A tyrosine on a β-strand, flanked by small side chains and ringed by charges, distinguished the site on this DUF721 domain-containing protein from unclassified Acidobacteriota. The binder was an antibody Fv with heavy (HC) and light (LC) chains, each numbered sequentially. All structures and binding effects described here were computed, and none were measured.

Target: MERIDVTAPRAIVLALNRQPTTAGKVLFAWTLSAGAPLARAARASWHDGVLYLDPRTDTWRRELVRARPTLLGRLGGLLGPDAVRTIVITGTEDAR

Starting design: VH: QVQLVQSGAEVKKPGSSVKVSCKASGGNSKLALRALSWVRQAPGQGLEWMGGIVTVFDRANYAQKFQGRVTITADESTSTAYMELSSLRSEDTAVYYCARLKPEGALDVWGQGTTVTVSS VL: DIQMTQSPSSVSTSVGDRVTITCRASQDISNYLAWYQQKPGKAPKLLIYDAKKLQSGVPSRFSGSGSGTDFTLTISTLQPEDFATYYCQQLYDLPYTFGGGTKVDIK

Initially, the HC covered target Tyr52 and the surrounding strands, while the LC met the helix bearing target Arg61, Val65 and Arg68. Each variant was compared with the incumbent, the best design up to that point.

## Variant 1

HC Leu31Arg, in CDR-H1, was predicted to be helpful. Leucine had only grazed Asp48 in a target loop, whereas arginine lay against it and formed a salt bridge. A positive side chain plausibly suited this acidic spot better than a hydrophobic one. The variant became the incumbent.

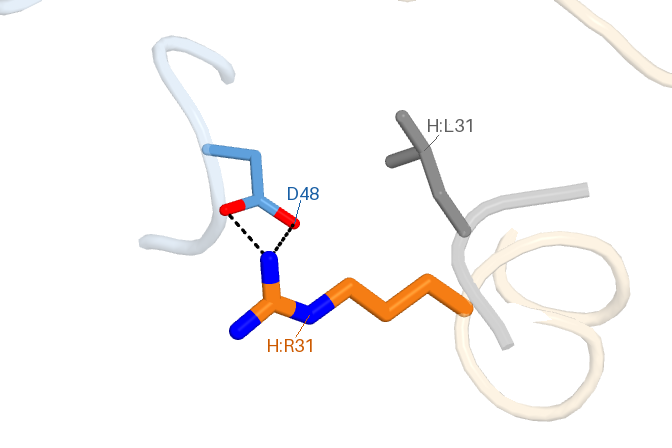
HC Leu31Arg beside target Asp48, with the old side chain gray, the new one orange and target residues blue. Dashes in these pictures mark polar contacts in a single prediction; the text counts only contacts that most of the models share.

## Variant 2

HC Phe57Tyr + LC Asp93Arg was predicted to be very harmful, and no reliable pose emerged. In CDR-H2, Phe57 had rested on target Arg43, Ala44, Ser45, Tyr52, Leu53 and Asp54; in CDR-L3, Asp93 had paired with target Arg61. The added hydroxyl might have crowded a close fit, or the reversed charge might have repelled Arg61, but the effects could not be separated.

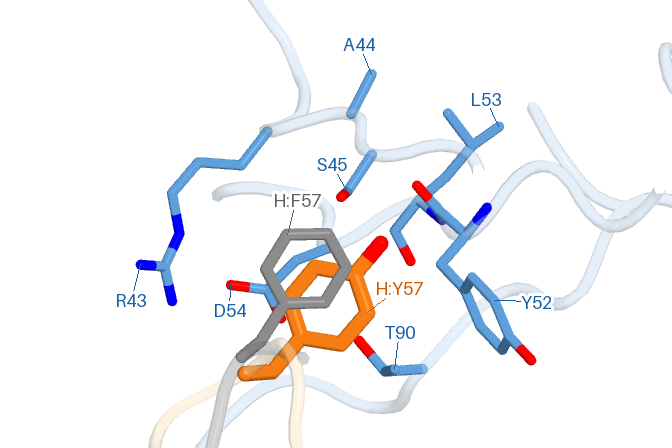
HC Phe57Tyr laid onto the earlier pose, near target Arg43, Tyr52 and Asp54.

## Variant 3

The prediction for LC Tyr92Leu, in CDR-L3, was harmful. Like tyrosine, leucine contacted target Val65 and hydrogen-bonded through its backbone to target Arg68. These unchanged contacts did not explain the loss.

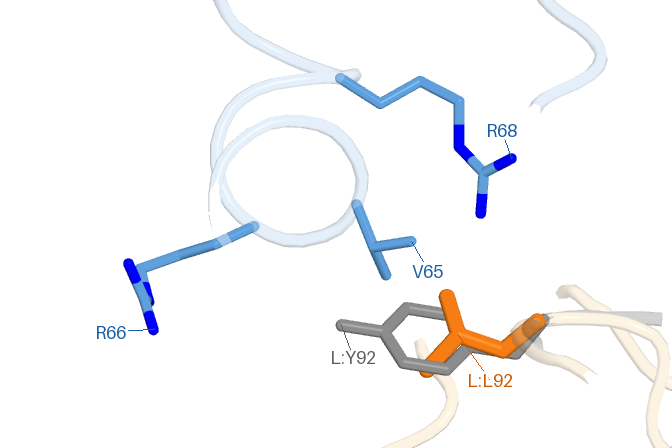
LC Tyr92Leu with target Val65, Arg66 and Arg68.

## Variant 4

LC Asp93Val was predicted to be harmful. The salt bridge to target Arg61 gave way to glancing contact with Arg61 and Val65. HC Val56 gained contact with target Ser45, but HC Asn61 no longer packed against target Gly91, and LC Tyr32 lost its hydrogen bond to target Arg68. The charge pair may have steadied the wider interface.

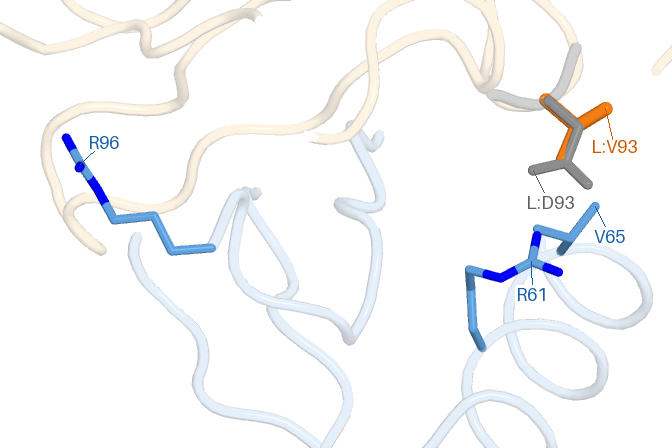
LC Asp93Val with target Arg61, Val65 and Arg96.

## Variant 5

Together, HC Val54Ile + LC Asp93Ser were predicted to be harmful. The larger CDR-H2 side chain kept valine's contacts with target Tyr52 and Thr90. Ser93 leaned on target Val65 but could not form the Arg61 salt bridge, and the same HC Asn61 packing and LC Tyr32 hydrogen bond disappeared. The resemblance to Asp93Val pointed to the missing aspartate, although isoleucine was not tested alone.

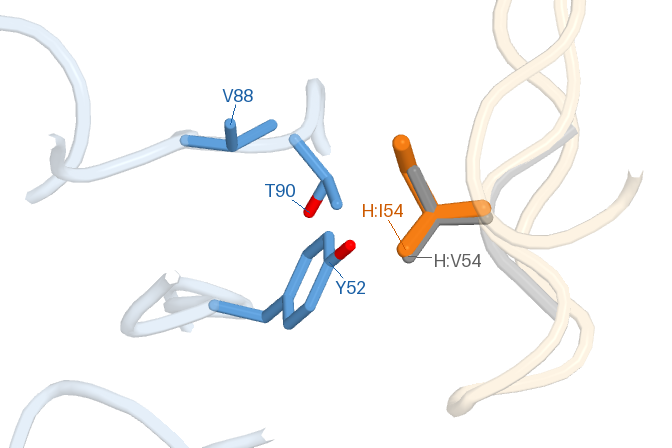
HC Val54Ile with target Tyr52, Val88 and Thr90.

## Variant 6

LC Tyr92Glu was predicted to have a harmful effect. Glutamate retained the Val65 contact and backbone hydrogen bond, and added a salt bridge to target Arg68, but LC Tyr32 lost its hydrogen bond to that arginine. With leucine also disfavored, the aromatic ring seemed to offer something that neither an aliphatic group nor a complementary charge replaced.

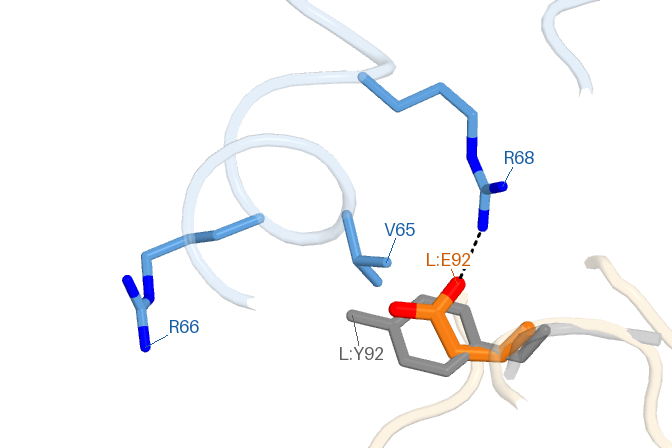
LC Tyr92Glu with target Val65, Arg66 and Arg68.

## Variant 7

A harmful result was predicted for LC Pro95Gln. Neither residue made lasting contact with the target, though HC Asn61 stopped packing against target Gly91. Proline restricts the backbone and may have held CDR-L3 in shape.

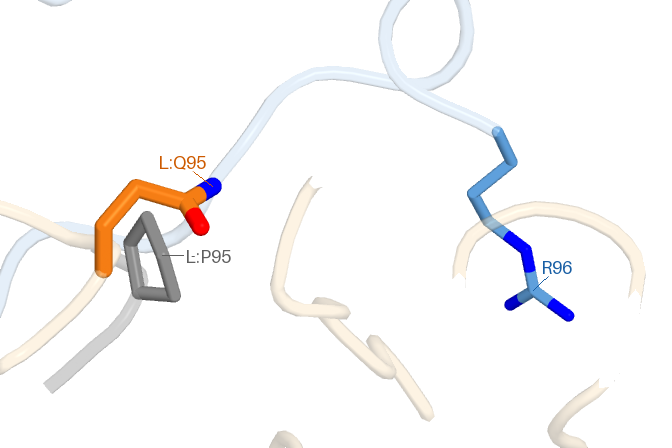
LC Pro95Gln near target Arg96.

## Variant 8

HC Ala35Glu + LC Ser30Asn was predicted to be helpful. Neither original residue had consistently reached the target. In CDR-H1, Glu35 now lay against target Val88, while in CDR-L1, Asn30 brushed target Pro69. Greater reach may have helped, but neither substitution could be credited alone. Both entered the incumbent.

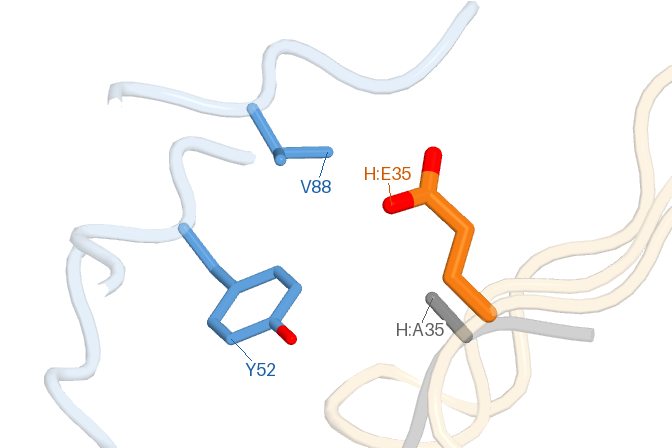
HC Ala35Glu with target Tyr52 and Val88.

## Variant 9

HC Arg31Glu was predicted to be severely harmful, leaving no dependable pose. Arginine had packed against target Asp48 and formed a salt bridge with it. Glutamate would have put a negative charge beside that aspartate, making repulsion a likely cause.

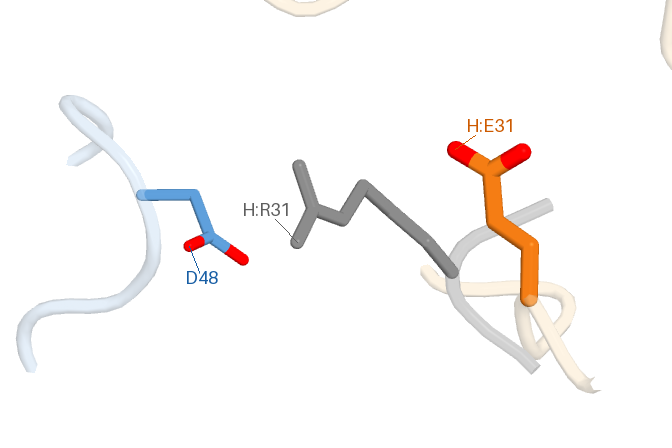
HC Arg31Glu laid onto the earlier pose, beside target Asp48.

## Variant 10

For HC Arg59Tyr, in CDR-H2, the predicted effect was harmful. Despite lying near the like-charged target Arg43, arginine had formed salt bridges with target Asp54 and Glu93, packed against Thr90 and hydrogen-bonded to the Gly91 backbone. The variant adopted a different pose, with tyrosine against target Leu38, Trp60 and Ala67 and hydrogen-bonded to Glu63. Arginine's polar network therefore appeared to help position the antibody.

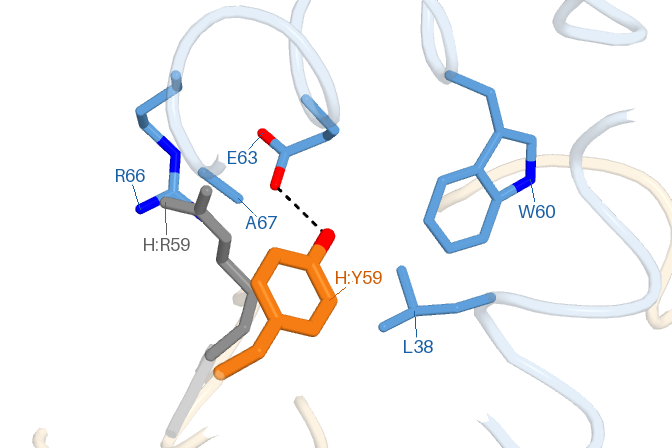
HC Arg59Tyr with the old binder laid onto the new pose, near target Leu38, Trp60, Glu63 and Ala67.

## Variant 11

HC Glu35Ile was predicted to be helpful. Isoleucine kept the contact with target Val88 and also reached target Tyr52. HC Arg59 gained packing against target Gly91, while HC Arg31 kept its salt bridge to target Asp48 but stopped packing against it. A branched hydrophobic group probably matched the valine and aromatic ring better than a carboxylate did. This variant became the incumbent.

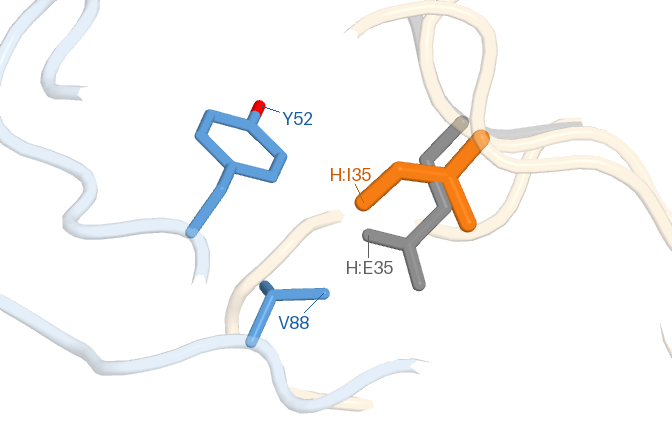
HC Glu35Ile with target Tyr52 and Val88.

## Variant 12

LC Leu94Tyr, in CDR-L3, was predicted to be harmless, with no clear benefit. Leucine had skimmed target Arg61, Thr90 and Gly91. Tyrosine settled against the latter two, but HC Arg59 lost its hydrogen bond to the Gly91 backbone, perhaps cancelling the gain. Leucine was retained.

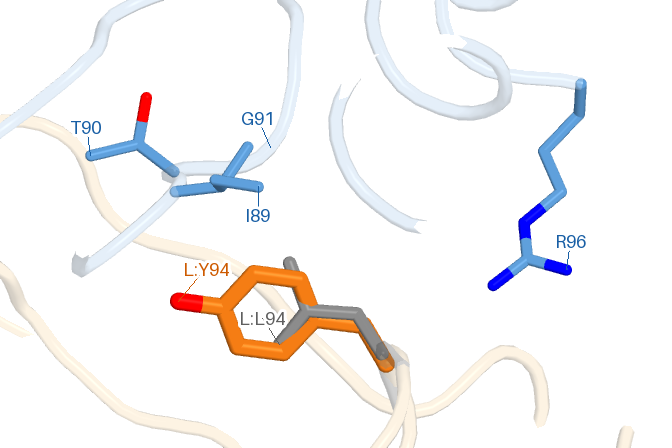
LC Leu94Tyr with target Ile89, Thr90, Gly91 and Arg96.

## Variant 13

The predicted effect of HC Leu36Ile, in CDR-H1, was neutral. Neither of these similar side chains steadily touched the target, and the incumbent stood.

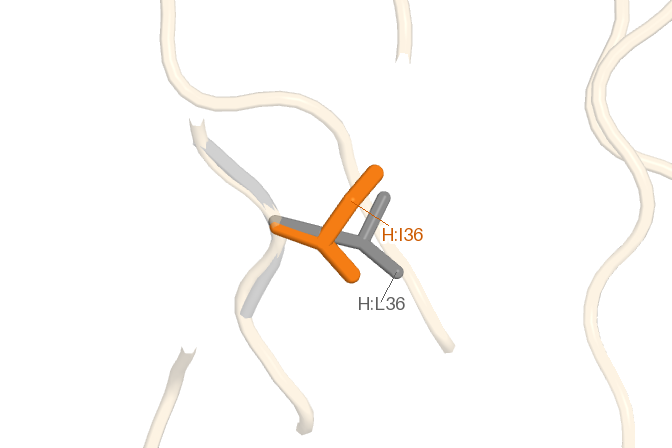
HC Leu36Ile, with no target residue close enough to be drawn.

## Variant 14

HC Arg31Ser was predicted to be harmless. Serine gave up the salt bridge to target Asp48 and made no lasting contact of its own. The bridge thus seemed dispensable in this background, perhaps because HC Arg34 also paired with Asp48. The earlier gain might have owed something to removing leucine. Arginine stayed in the incumbent.

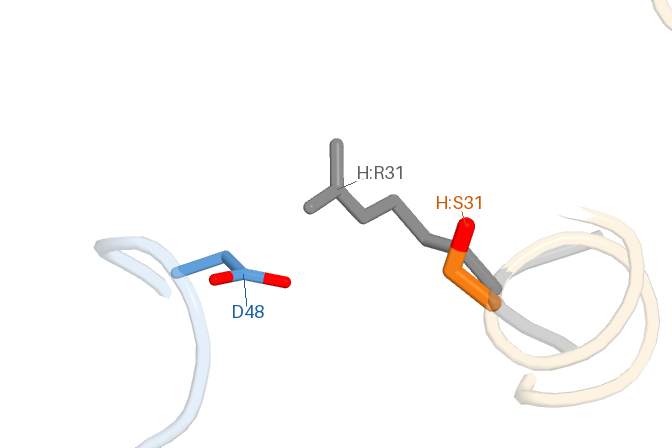
HC Arg31Ser beside target Asp48.

## Variant 15

LC Tyr32His, in CDR-L1, left the prediction essentially unchanged. Tyrosine had packed against target Arg68 and hydrogen-bonded to it, whereas histidine scarcely reached it. Losing that hydrogen bond was therefore unlikely, by itself, to explain the earlier setbacks. The substitution was not adopted.

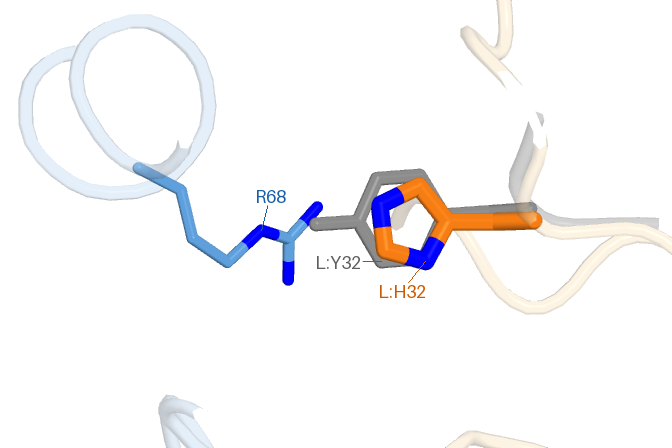
LC Tyr32His beside target Arg68.

## Final design and site preferences

Variant 11 was the best overall, carrying HC Leu31Arg + HC Ala35Ile + LC Ser30Asn relative to the start. It was predicted to be far better than the starting design, with a confidently modelled interface.

Final design: VH: QVQLVQSGAEVKKPGSSVKVSCKASGGNSKRALRILSWVRQAPGQGLEWMGGIVTVFDRANYAQKFQGRVTITADESTSTAYMELSSLRSEDTAVYYCARLKPEGALDVWGQGTTVTVSS VL: DIQMTQSPSSVSTSVGDRVTITCRASQDINNYLAWYQQKPGKAPKLLIYDAKKLQSGVPSRFSGSGSGTDFTLTISTLQPEDFATYYCQQLYDLPYTFGGGTKVDIK

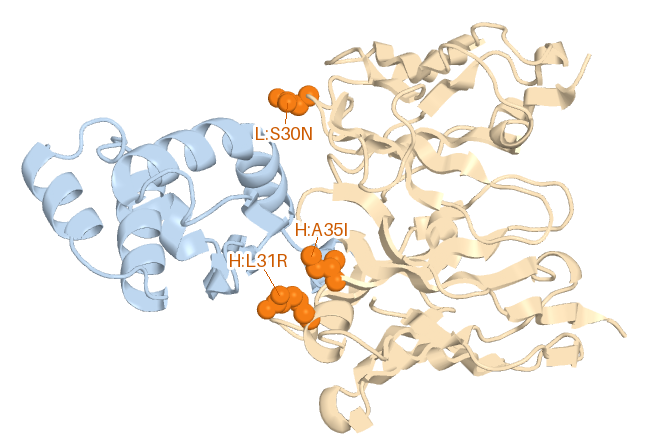
The final complex, with the target pale blue, the binder pale orange and side chains differing from the start as orange spheres.

The predictions favored hydrophobic cover over the target's strands, notably HC Ile35 against Tyr52 and Val88. HC Val54, Val56 and Phe57 also surrounded Tyr52, though none was varied alone. Around this patch, they favored HC Arg59 at target Asp54 and Gly91, an acidic LC residue 93 facing target Arg61, tyrosine at LC 92 against target Val65, and proline at LC 95. Salt bridges from HC Arg34 to target Asp48 and HC Glu104 to target Arg85 persisted but went untested.

Arginine and serine served about equally at HC 31, and LC 32, LC 94 and HC 36 tolerated the replacements tried. The predictions argued against placing an acid beside target Asp48, removing the charge of LC Asp93, or trading away HC Arg59, the LC Tyr92 ring or LC Pro95.